A phenylalanine on a strand of immunity protein Imm1 offers its ring to a binder, with further strand residues and several acidic loops around it. Here Imm1 is the target of a 76-residue helical minibinder.

Target sequence: MVATDSDRTVENPSRTQLHDILADMSFNAPFVIVDRLGGPEPGDYYIQVHLDEDVDPADGHSYIIEFRDGGPDAHFRATTSDDAPWDSVCSPAFDTVVKVVQDWAFQREGWRTALPWEQVRFDS

Starting binder sequence: SFREMLRQQFVDSMLNVVRMDGFSEETLERLRRAFDEKDADAFREIAQEILEKMRASGSTLFAFVENIYFILAPGL

The two are predicted to dock like this:
Amino acid sequence: MVATDSDRTVENPSRTQLHDILADMSFNAPFVIVDRLGGPEPGDYYIQVHLDEDVDPADGHSYIIEFRDGGPDAHFRATTSDDAPWDSVCSPAFDTVVKVVQDWAFQREGWRTALPWEQVRFDS
Amino acid sequence: SFREMLRQQFVDSMLNVVRMDGFSEETLERLRRAFDEKDADAFREIAQEILEKMRASGSTLFAFVENIYFILAPGL
Repeated sequence: MVATDSDRTVENPSRTQLHDILADMSFNAPFVIVDRLGGPEPGDYYIQVHLDEDVDPADGHSYIIEFRDGGPDAHFRATTSDDAPWDSVCSPAFDTVVKVVQDWAFQREGWRTALPWEQVRFDS
Repeated sequence: SFREMLRQQFVDSMLNVVRMDGFSEETLERLRRAFDEKDADAFREIAQEILEKMRASGSTLFAFVENIYFILAPGL
């Protein structure tokens, strides 16, 4: 399992390392992906988080979360947001993101029902 | 605008990770130029070439690059 942001990769991340890489997200590091690498092809099983380009940081936190469960035909997206200022230590949206990513990474129950996942289709 | 600044950070992240995977500066410059010129067809062609090579080599960075492509492509 590998967690990757703009500047680093973390092999076999702990729960704390997942928290810390997500906590370090900013407008200079707006994307994190955790790839399980367990499929026959790279990119079959992952979860990723990126900042919503349509939400000004003055208006709060907005995260877009996506996961893939076996290939591009099983790709899902959800959004979570709050009004917390970007440099606040209290963000319910951030707390939700951390828990979802950790529970996905360590195969715990609840992450599939924690967000209103919608299937995404890719035209190619 | 904030949206444009964030999109620049996404493409910078994509280019940095593609570089980490051993692609040439020439390839990075082609991808950057296609993005900066808002050439959606060129951006897709160059990105798909990179992704195809990364997938064939079993790169652990493939999903990062693919997801950034999907974030950026619709807005070109």

That phenylalanine, target F31, meets the binder's first and fourth helices. Each variant is compared with the parent sequence, meaning the best design so far, and all mutations are in the binder. Every structure and outcome here is computed, not measured.

Does I71V make the binder attach better? No, it is predicted to attach about as before. In helix 4, the isoleucine rests against target F31 and H50, while the shorter valine keeps only H50. Its contact with F31 appears dispensable, and the parent sequence stays.

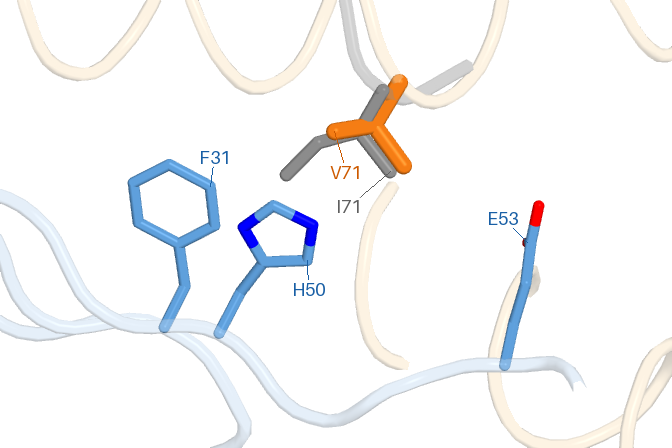
I71V beside target F31, H50 and E53, with the old side chain gray, the new one orange and target residues blue. Each close-up shows one of several predicted models, with close polar atoms joined by dashes; the text follows the consensus of the predictions, so the two can differ.

Is the T60P variant worse at binding than the parent sequence? No, it is predicted to be equivalent. Threonine and proline both lean on target L37 from the loop before helix 4, which seems to tolerate the stiffer residue. The mutation is not kept.

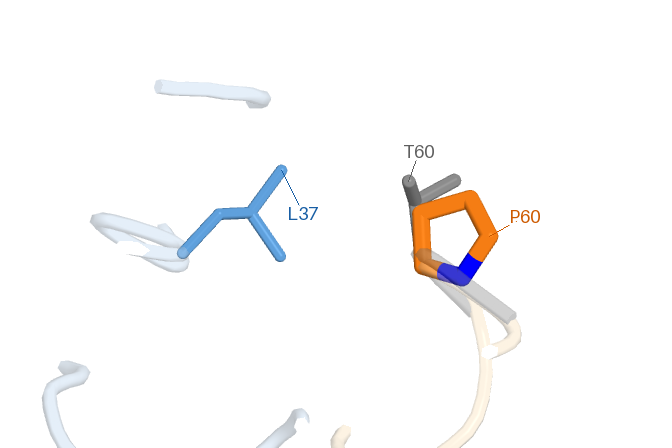
T60P beside target L37.

What happens to binding with E66Q? Predicted binding is roughly unchanged. The helix 4 glutamate forms a salt bridge with target R68, which neutral glutamine only grazes. The bridge apparently adds little, though the parent sequence retains it.

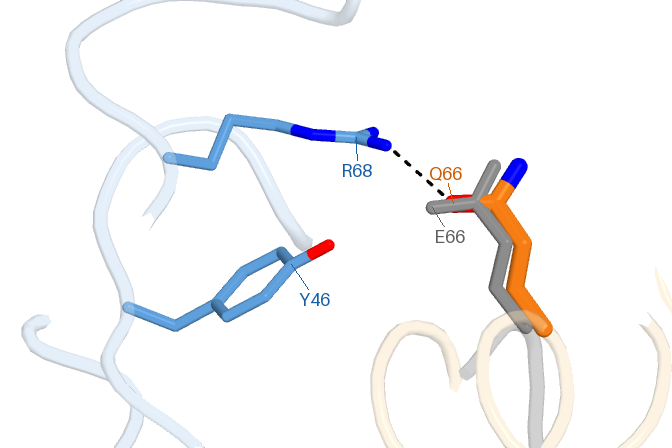
E66Q with target Y46 and R68.

What is the expected outcome of Q9I? Binding is likely impaired. The helix 1 glutamine lies against target F27, N28 and P30, but the variant cannot be placed reliably on the target. A branched side chain may fit poorly here, although no new contacts are available to show it. The mutation is dropped.

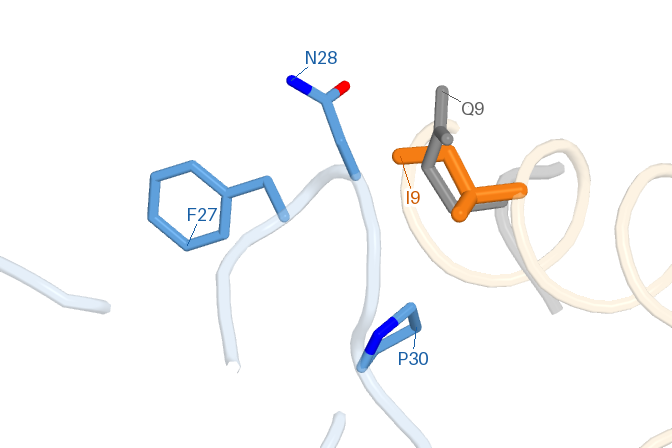
Q9I near target F27, N28 and P30.

Could L6K with F64H cost the binder some grip? Yes, the predicted grip loosens greatly. Binder L6 in helix 1 nestles among target F27, P30, L51 and E53, while binder F64 in helix 4 covers target T4, D5, F31 and I33. The variant has no dependable bound arrangement. Polar replacements plausibly suit these largely hydrophobic patches badly, but neither can be blamed alone, and both are discarded.

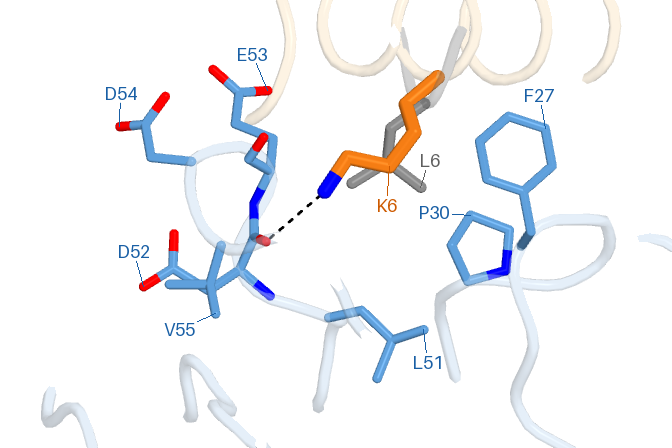
L6K among target residues including F27, P30, L51 and E53.

Should we expect T60M to leave binding intact or change it? The prediction leaves it intact. Methionine preserves the binder loop's contact with target L37 and also reaches target V2. The extra reach brings no evident benefit, so threonine stays.

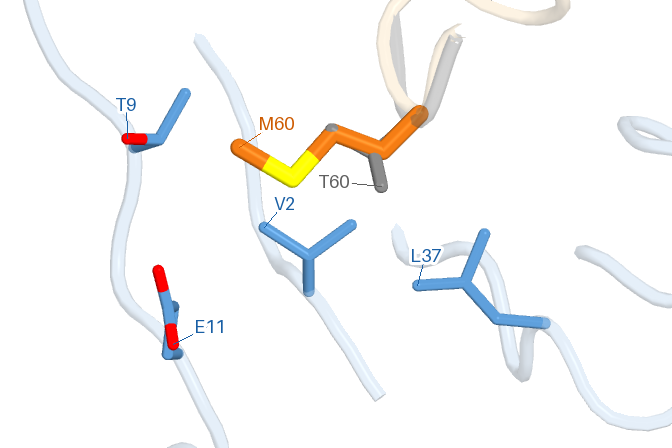
T60M with target V2, T9, E11 and L37.

Does the binder attach better after R3H and F70V? No, modelled attachment is about the same. In helix 1, histidine still touches target E53 but lacks arginine's salt bridges to E53 and D54. In helix 4, valine scarcely reaches target F122, which phenylalanine contacts. These losses seem tolerable, and the parent sequence is unchanged.

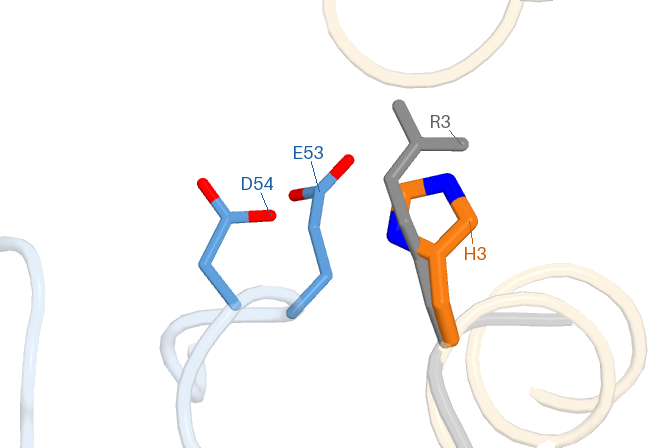
R3H beside target E53 and D54.

Is the I68Y variant a worse binder than the parent sequence? Yes, it is predicted to be worse. The helix 4 isoleucine sits against target F31, whereas the tyrosine variant has no trustworthy placement. Crowding by the larger ring is one possible reason. Isoleucine stays.

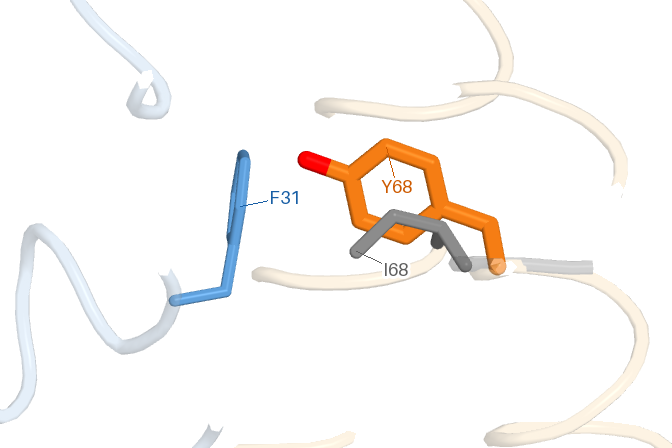
I68Y beside target F31.

What happens to binding if we go with Q9G? Predicted binding improves greatly, and this variant becomes the parent sequence. Glycine only skims target F27, N28 and P30, where glutamine makes contact. Binder F2 trades target F27 for D54, binder N16 loses its hydrogen bond to the target S6 backbone, and binder F62 leaves target P42. These contacts do not explain the gain. Given the isoleucine result, helix 1 may simply sit better without bulk here.

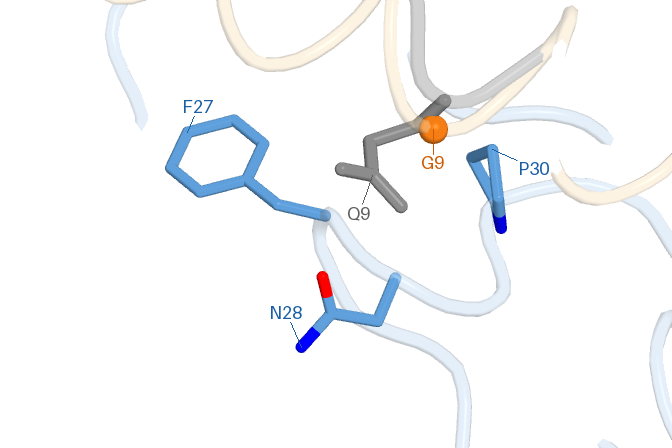
Q9G near target F27, N28 and P30.

What outcome is expected from M20R? Binding is likely improved, and the mutation is carried forward. Methionine in helix 1 merely brushes target S6. Arginine hydrogen-bonds to the backbone of target D5, S6 and R8 and to T9, and lies along R8. Binder N16 also gains a hydrogen bond to target S6. Arginine's long reach and donor-rich tip probably suit the backbone oxygens along this stretch.

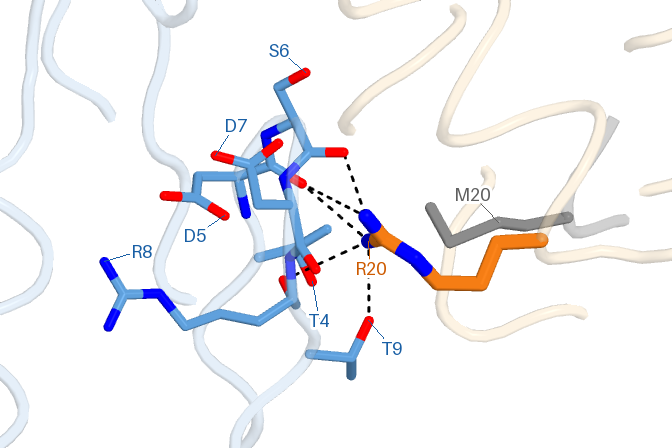
M20R alongside target T4 through T9.

Could F2Y with A63S loosen the binder's grip? No, the computed grip stays as before. In helix 1, phenylalanine spans target E53 through P57, while tyrosine keeps only D56 and P57. In helix 4, serine retains alanine's contact with target Y46 and adds a hydrogen bond to target D35. The effects may cancel or may each be small, and neither mutation is kept.

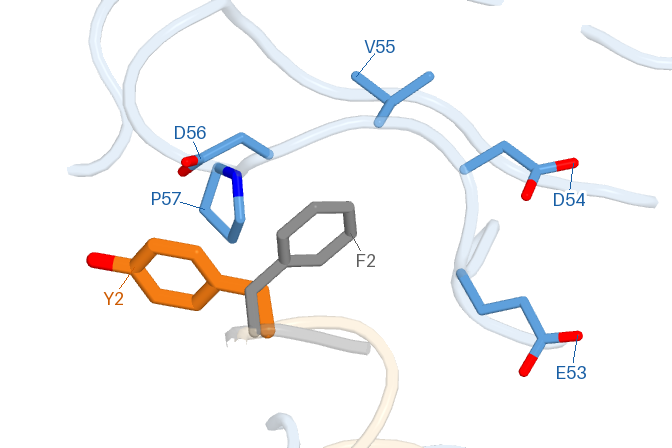
F2Y alongside target E53 through P57.

Should L6V with R7K leave binding intact or change it? The pair is predicted to change it, much for the worse. In helix 1, valine keeps target P30 and E53 but loses leucine's contacts with F27 and L51, and lysine fails to maintain arginine's salt bridge to target E53. Binder F2 also loses target D54. Reach may matter even when chemistry is conserved, though either mutation could be responsible. Both are dropped.

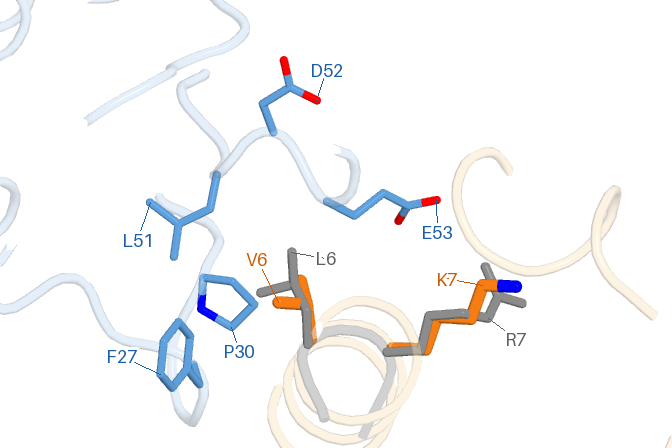
L6V and R7K with target F27, P30, L51, D52 and E53.

Does the binder attach better after F70R and I71L? Yes, it is predicted to attach better, and both helix 4 mutations join the parent sequence. Binder F70 has no stable contact by this stage, whereas arginine lies against target F122, despite approaching the like charge of target R68. Leucine keeps isoleucine's contact with target H50 but loses F31. The F122 contact may help, but neither mutation is tested alone.

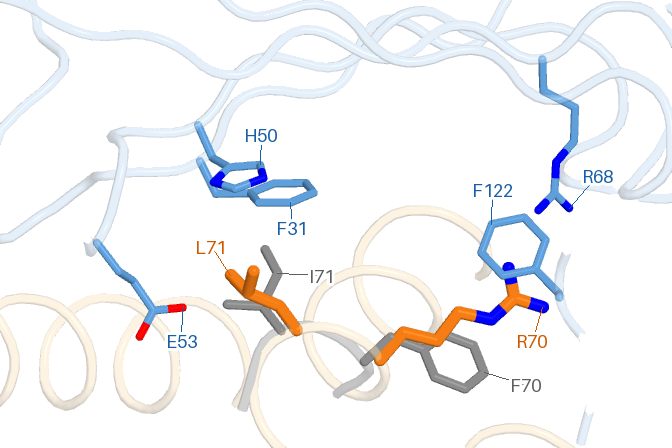
F70R and I71L with target F31, H50, E53, R68 and F122.

Is the variant with S13Q and L71T worse at binding? Yes, it is predicted to be far worse. Serine in helix 1 touches target S6, and glutamine adds A29, P30 and F31, including a hydrogen bond to the F31 backbone. Threonine largely gives up leucine's contact with target H50. Binder F10 also loses target E53, and binder R20 loses its bond to the target R8 backbone. Added bulk in helix 1, lost hydrophobic contact in helix 4, or both could be the cause. Neither mutation is kept.

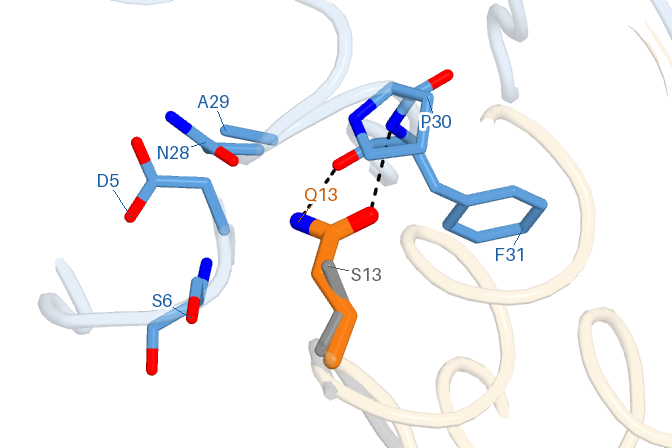
S13Q among target residues including S6, A29, P30 and F31.

What does I68N do to binding? Very little, according to the prediction. Asparagine touches target F31 as isoleucine does. Binder L71 gains target F31, binder F10 loses target E53, and binder R70 nears the like-charged target R77. Considering the earlier tyrosine, size may matter more than polarity here. The parent sequence stands.

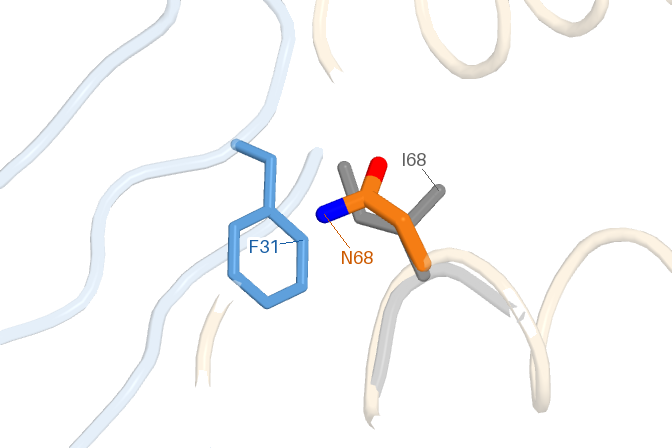
I68N beside target F31.

What is the expected outcome of S13R with R20K? Binding is likely to be severely impaired. In helix 1, the new arginine keeps serine's contact with target S6 and hydrogen-bonds to it and to the target N28 backbone. Lysine, however, holds none of binder R20's bonds to target D5, S6, R8 and T9. Among other shifts, binder L6 loses target F27. Losing the R20 network is a plausible cause, but bulk at position 13 may contribute. Both mutations are discarded.

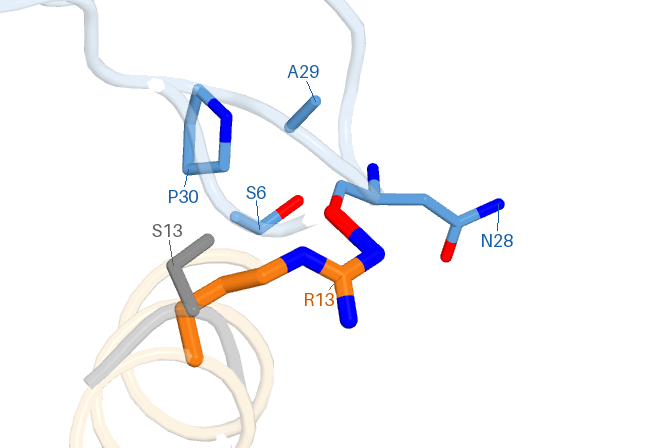
S13R with target S6, N28, A29 and P30.

The best design overall carries Q9G, M20R, F70R and I71L. It has a confidently modelled interface and is predicted to bind far better than the starting binder.

Final binder sequence: SFREMLRQGFVDSMLNVVRRDGFSEETLERLRRAFDEKDADAFREIAQEILEKMRASGSTLFAFVENIYRLLAPGL

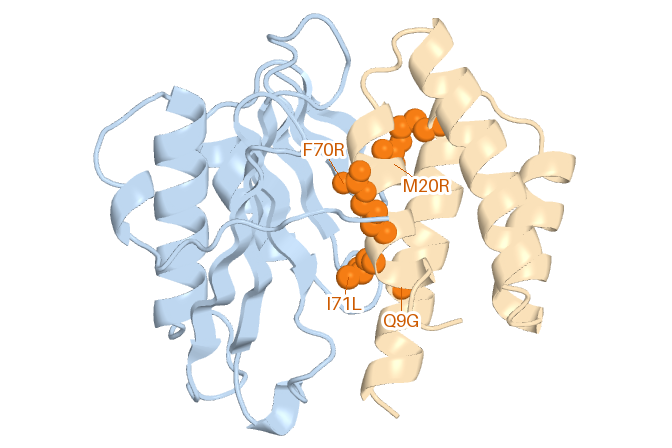
The final complex, with the target pale blue, the binder pale orange and side chains that differ from the start as orange spheres.

Against Imm1, the predictions favor a hydrophobic center: binder L6 against target F27, P30 and L51, binder F10 and F64 around target F31, and an aliphatic residue at binder position 71 against target H50. Around it, they favor glycine at binder position 9 and arginine at 20 to bond with the target backbone near S6. The favored design also places binder R7 by target E53, binder N67 by target Y46 and Q48, and binder R70, introduced together with L71, by target F122.

Binder positions 60 and 66 appear tolerant. The predictions disfavor isoleucine at 9 and tyrosine at 68. With less certainty, because the mutations come in pairs, they also argue against a shorter or charged residue at 6, lysine at 7 or 20, bulk at 13, histidine at 64 and threonine at 71.